# A minibinder against a methyltransferase-related protein

The starting design was an 82-residue helical minibinder that rested its first and fourth helices against a methylated-DNA–protein-cysteine methyltransferase-related protein from Spirochaetales, possibly a single domain of it. All structures and binding effects described here were computed, and none was measured.

Target sequence: MTELTARIIEEIRAVPPGRVASYGEIARRAGNPRGARQVVRVLHSYSASCNLPWHRILGKDGKIRLPPGGGLEDQAALLSGEGIELKVSRNGEEIRVDMGRYGGITP

Starting design: QNYRNKAFIEFLKKNLRKVKRKLRRKEIRGEITKRERKFLKLAEKVLKRLEGENGEEFFKKLRKNGLHHKLFRLILKFLNIR

Structure prediction before any mutation:
């Protein structure tokens, strides 16, 4: 495991229940501000093995990007269970989180 | 993965209780549609099974057929979560 990967993992773990962070914010906090794709790769590779709170990491627009039937509902249920309000499109296929309200990893 | 199932079950229970309350109010006011009455019956049946002693086993059956996703979306659409 590289030093950068370890820093990304620690920043992901630092997102508390009821809060969210963007991929770019995690990358910036890990010391690689252009590394949002690396954060996505770390989530894919390490979420299960390191038990990461992957559901708390979203794009900066707050859209849940996992497909319907492929994780969208699971991520939404996990976030809702932490008290995060969900914004749902009319057809139920697009779910967003208000990143301004629930983002910002300031204690 | 049991934590995802637990979160999903709790989401379903919480929101089916809301669906049931809203639809019963409409029924009392005489405003319930035929489609909504069918949804009320479904909500009552599913909630009873999820709250029962074998709720996790029942949820696993819902999940196997993808019915939990369909129910999730019907709930969100009905409750108009904003």
């Amino acid at each position: 495991m590289t030093e950068l990967t370890a820093r990304i993992i620690e920043e992901i773990r630092a997102v508390p229940p009821g809060r969210v962070a963007s991929y770019g914010e995690i990358a910036r906090r890990a010391g690689n501000p252009r590394g949002a794709r690396q954060v996505v790769r770390v989530l894919h590779s390490y979420s299960a093995s390191c038990n990461l709170p992957w559901h708390r990491i979203l794009g900066k627009d707050g859209k849940i990007r996992l497909p319907p039937g492929g994780g969208l509902e699971d991520q939404a249920a996990l976030l809702s269970g932490e008290g995060i309000e969900l914004k749902v499109s009319r057809n139920g296929e697009e779910i967003r989180v208000d990143m301004g309200r629930y983002g910002g990893i300031t204690p | 993965q049991n934590y995802r199932n637990k979160a999903f079950i709790e989401f379903l229970k919480k929101n089916l209780r809301k669906v049931k309350r809203k639809l019963r109010r409409k029924e009392i006011r005489g405003e319930i549609t035929k489609r909504e009455r069918k949804f009320l019956k479904l909500a009552e049946k599913v909630l009873k099974r999820l709250e029962g002693e074998n709720g996790e086993e029942f949820f696993k059956k819902l999940r196997k057929n993808g019915l939990h996703h369909k129910l999730f979306r019907l709930i969100l659409k009905f409750l108009n979560i904003r």

In helix 1 of the binder, Y3 and A7 touched the target's L78, while R4 lay against its W54 and formed a salt bridge with its D74. Further along, F8 covered the target's E73 and A77, and F11 its A77 and S80.

In helix 4, H69 met the target's G69 and E73, and F72 lay across its E73, A76, A77 and I95. The binder's R73 paired with the target's E73, and its L76 reached the target's loop residues V88 and I95.

## Helices 1 and 4 along the target's surface

When L76M was introduced into the starting design, predicted binding held steady. Leucine had touched the target's V88 and I95, whereas methionine touched L86 and V88. One hydrophobic contact had apparently been traded for another of similar worth, and the change was not kept.

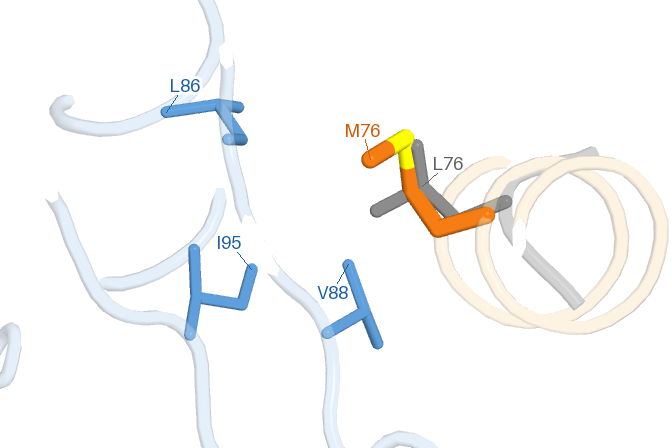
L76M near the target's L86, V88 and I95, with the old side chain in gray, the new one in orange and target residues in blue. Only one of the repeated predictions is pictured each time, with dashes for its possible hydrogen bonds; the text counts only contacts that most of the models share.

The F8I mutant's computed binding fell short of the starting design's. Phenylalanine had covered the target's E73 and A77, but with isoleucine no reliable arrangement of the complex emerged. Isoleucine branches at the β-carbon, next to the backbone, and that shape may have suited this helical position poorly.

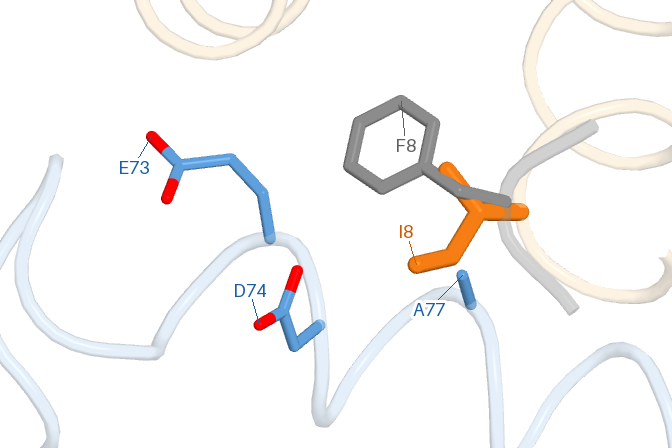
F8I with the target's E73, D74 and A77.

R73P lowered predicted affinity relative to the starting design. The binder's arginine had formed a salt bridge with the target's E73, and the mutant could not be placed with confidence. Proline removes both the charge and a backbone hydrogen-bond donor, so it probably disturbed helix 4 as well as ending the ion pair.

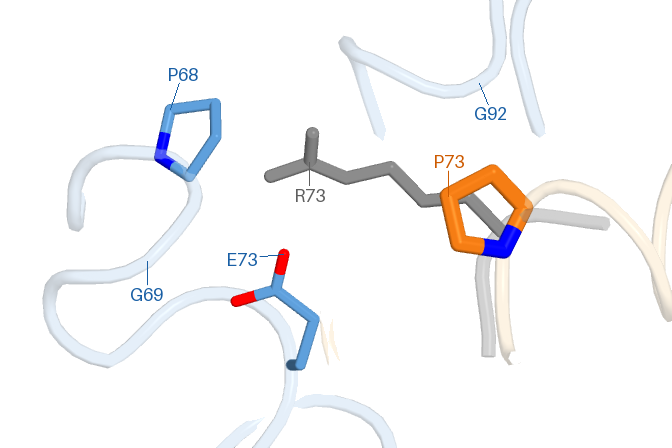
R73P laid onto the earlier design's pose, with the target's P68, G69, E73 and G92.

In the F11L mutant, modelled recognition of the target was poorer than in the starting design. The ring had rested on the target's A77 and S80, while the leucine version had no well-defined position. Such small target residues leave a shallow surface, which a broad ring may have covered better.

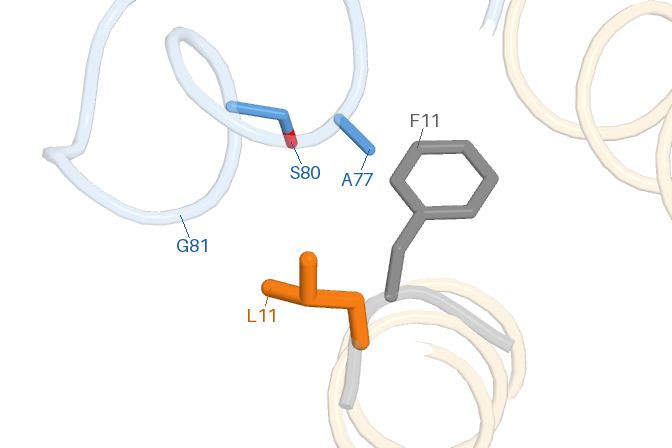
F11L with the target's A77, S80 and G81.

F72N was predicted to be an affinity-reducing change. The binder's phenylalanine had spanned the target's E73, A76, A77 and I95, and with asparagine the docking became uncertain. A short polar amide was presumably a poor cover for this largely nonpolar patch.

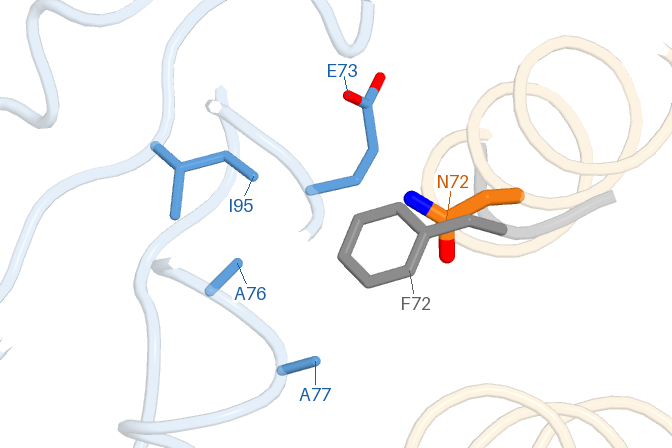
F72N with the target's E73, A76, A77 and I95.

F72Q marked a regression from the starting design in computed binding, and it too gave no dependable complex. Glutamine reaches further than asparagine but still ends in an amide, which suggested that extra length could not replace the ring's nonpolar face.

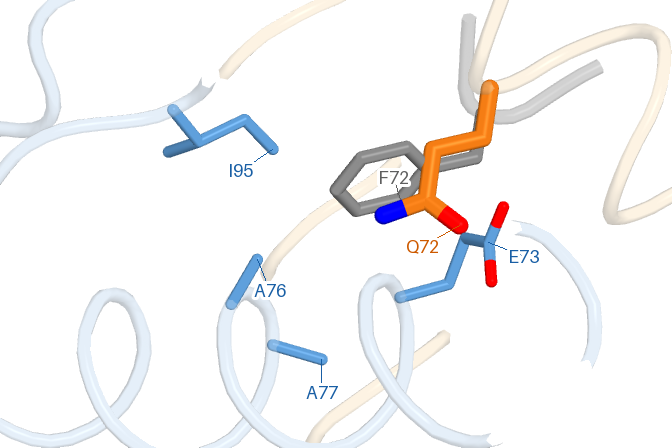
F72Q with the target's E73, A76, A77 and I95.

## Binder positions 8 and 76

When F8L was introduced into the starting design, predicted binding improved greatly. Leucine retained the contacts with the target's E73 and A77 and added one with D74. Elsewhere, the binder's A7 reached the target's A77, and R63 in helix 3 formed a salt bridge with D74. The binder's R73 gave up its pairing with E73 and lay against the target's E93.

Leucine is smaller than phenylalanine and, unlike isoleucine, branches away from the backbone, so it may have let the binder settle more closely. This mutant became the best design so far.

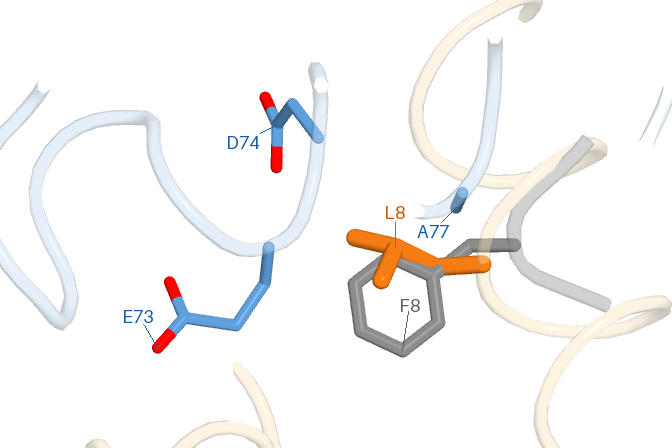
F8L with the target's E73, D74 and A77.

With L8 in place, the L76M mutant outperformed the best design so far in computed binding. Methionine kept the contact with the target's V88 but not with I95, and the binder's L8 no longer touched D74. These losses did not explain the gain. Because the same change had been neutral alongside F8, its value seemed to depend on how the rest of the binder sat. It was carried forward with F8L.

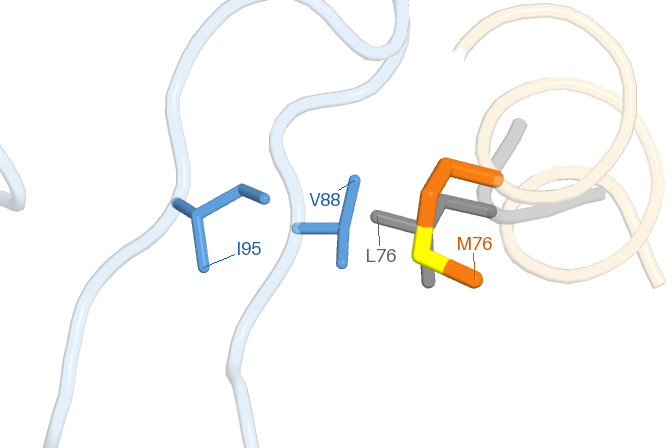
L76M with the target's V88 and I95.

## Helix 1 around the target's D74

R4K sharply lowered predicted affinity relative to the best design so far. Arginine had lain against the target's W54 and D74 and formed a salt bridge with the latter, but lysine left the complex unresolved. Positive charge alone was apparently insufficient. Arginine's flat guanidinium group can rest against an indole ring while donating hydrogen bonds to a carboxylate, a combination that lysine reproduces poorly.

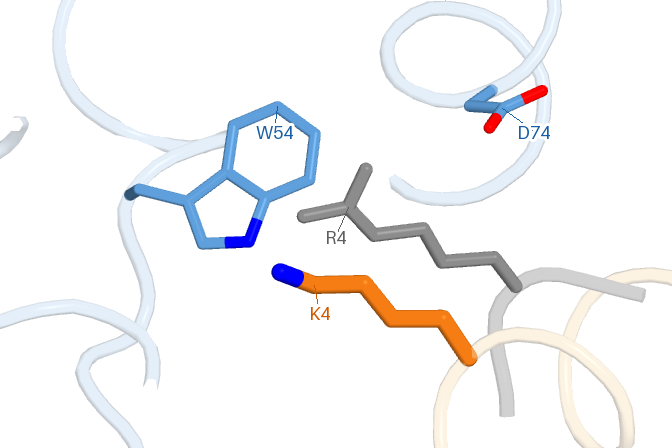
R4K with the target's W54 and D74.

In the L8T mutant, modelled recognition was poorer than in the best design so far. Threonine made a hydrogen bond to the target's D74 but lost leucine's contacts with E73 and A77. The polar bond evidently did not repay the lost packing, and threonine also shares isoleucine's β-branch.

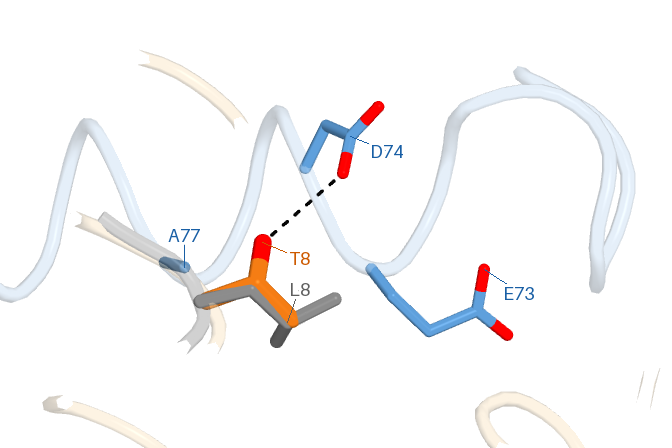
L8T with the target's E73, D74 and A77.

L8Y was predicted to be a strongly affinity-reducing change. Tyrosine touched the target's E73 but no longer A77. The binder's R63 lost its salt bridge to D74, R4 lost its close packing against that residue, and H69 parted from the target's P68. Meanwhile, the binder's R73 paired with E73 again, as it had alongside F8. The partial return to the starting arrangement suggested that a ring at position 8 kept the binder from seating closely.

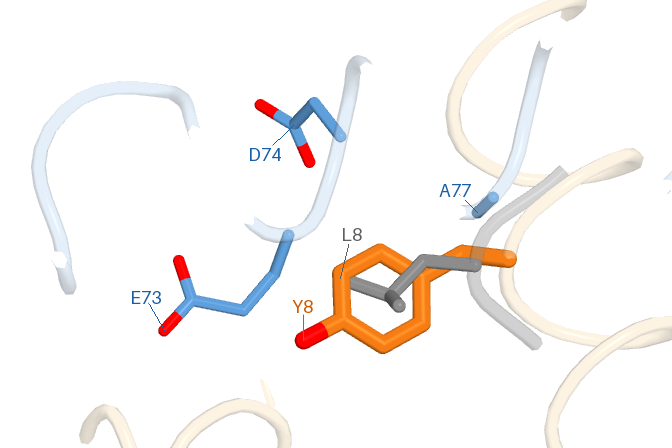
L8Y with the target's E73, D74 and A77.

R4F brought a large regression in computed binding from the best design so far. No trustworthy placement was found once arginine's contacts with the target's W54 and D74 were taken away. A phenyl ring could in principle stack with tryptophan, but it offered nothing to the carboxylate.

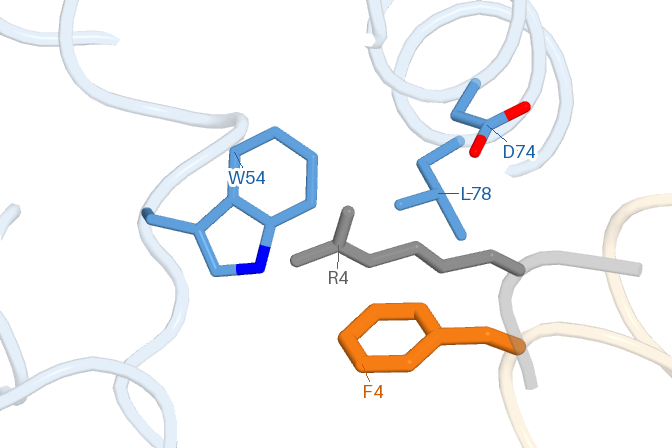
R4F with the target's W54, D74 and L78.

## The target's loop and the edge near W54

When F72W was introduced into the best design so far, predicted binding declined. In that design, phenylalanine touched the target's L72, E73, A76 and I95. Tryptophan kept E73 and I95, left L72 and A76, and reached V88 and G92, forming a hydrogen bond to the G92 backbone.

The binder's F11 also gained the target's A76, its M76 gained G92, and its N80 formed a hydrogen bond to the backbone of the target's R90. The larger ring seemed to have shifted from the target's helix toward its loop, and the new contacts did not make up for the move.

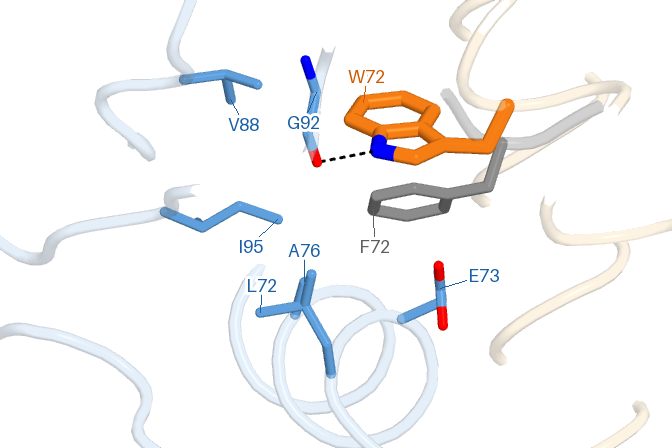
F72W with the target's L72, E73, A76, V88, G92 and I95.

The R4Y mutant's computed binding fell far below that of the best design so far, and its position on the target was uncertain. Tyrosine offers a flat face and a hydrogen-bond donor, but no charge. Together with the lysine and phenylalanine mutants, it suggested that the target's W54 and D74 called for arginine's shape and charge at once.

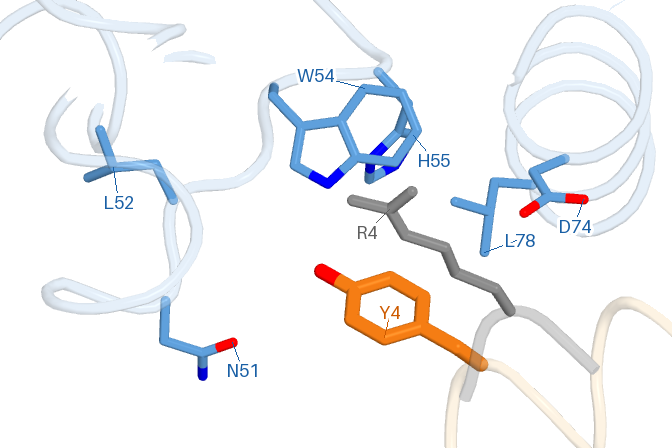
R4Y with the target's N51, L52, W54, H55, D74 and L78.

## Along helix 4

M76I steeply lowered predicted affinity relative to the best design so far. Methionine had touched the target's V88, whereas isoleucine yielded no credible complex. Since leucine had also been accommodated here, the likely difficulty was the rigid β-branch of an otherwise similarly hydrophobic residue.

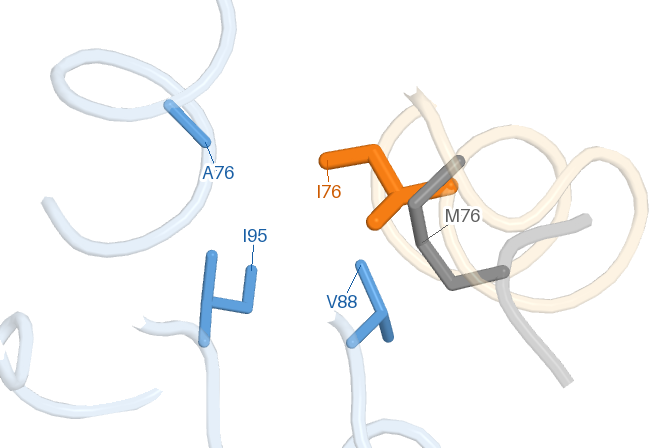
M76I with the target's A76, V88 and I95.

In the F72M mutant, modelled recognition was much poorer than in the best design so far. The ring's contacts with the target's L72, E73, A76 and I95 gave way to an ill-defined docking. Methionine is nonpolar but narrow and flexible, so hydrophobicity alone appeared insufficient at this position.

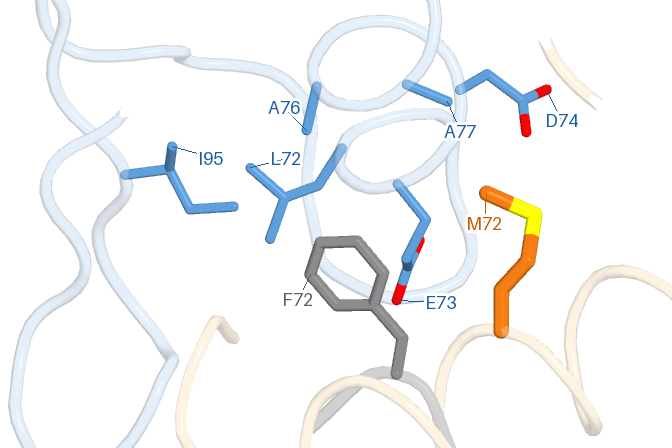
F72M with the target's L72, E73, D74, A76, A77 and I95.

F72R was predicted to reduce affinity greatly, and the model could not settle on a bound arrangement. Although the target's acidic E73 was nearby, arginine would have brought a charge onto the nonpolar L72, A76 and I95. Every replacement at this position pointed to a preference for a ring of phenylalanine's size.

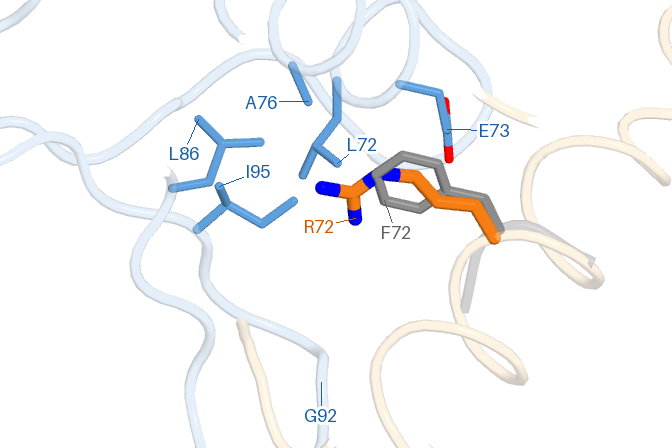
F72R laid onto the earlier design's pose, with the target's L72, E73, A76, L86, G92 and I95.

H69P was an improvement in computed binding on the best design so far. Histidine had touched the target's P68, G69 and E73 and formed a hydrogen bond with E73. Proline lost that bond but kept the packing, while the binder's H68 reached the target's E73 and its R73 reached G92.

The compact ring may have fitted the target's proline–glycine loop closely. Position 69 also lies earlier in helix 4 than position 73, and proline is generally easier to accommodate near the start of a helix. The change was kept.

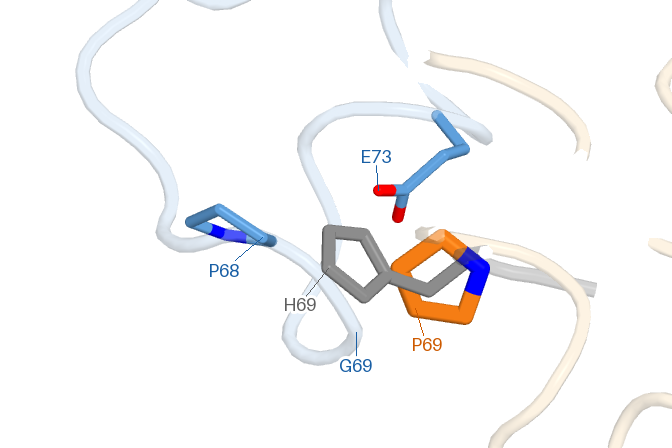
H69P with the target's P68, G69 and E73.

## What the target wants from a binder

The best design overall carried F8L, H69P and L76M. It was predicted to bind far better than the starting design, with a confidently modelled interface.

Final design: QNYRNKALIEFLKKNLRKVKRKLRRKEIRGEITKRERKFLKLAEKVLKRLEGENGEEFFKKLRKNGLHPKLFRLIMKFLNIR

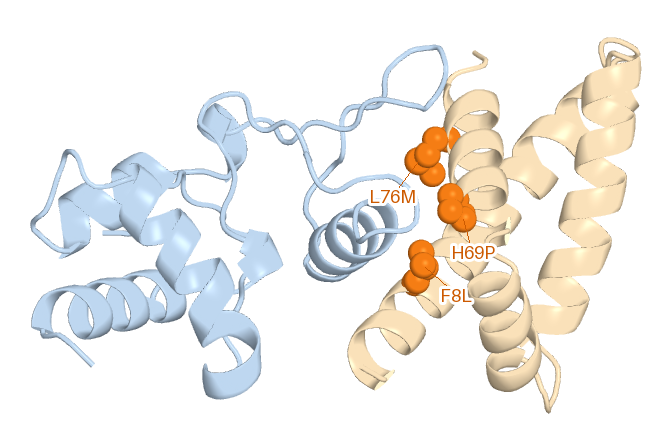
The whole final complex, with the target in pale blue, the binder in pale orange and the side chains that differ from the start as orange spheres.

On helix 1, the predictions favor arginine at position 4 against the target's W54 and D74, leucine at 8 over its E73 and A77, and phenylalanine at 11 over its A77, S80 and L86. On helix 4, they favor proline at 69 against the target's P68 and G69, and phenylalanine at 72 across its L72, E73, A76 and I95. Flexible methionine at 76, beside the target's V88, was preferred once L8 was present.

Polar contacts surrounded this mostly nonpolar core. The binder's R63 and R73 formed salt bridges with the target's D74 and E93, respectively. Its Y3 made a hydrogen bond to the target's W54, and its N80 to the backbone of V88 and S89, though the worth of these bonds was not tested separately.

The predictions argue against lysine or aromatic rings at binder position 4, aromatic rings at 8, and β-branched residues at 8 or 76. They also disfavor leucine at 11, proline at 73, and polar, flexible or oversized replacements at 72. Throughout, a side chain's fit appeared to matter more than an added hydrogen bond.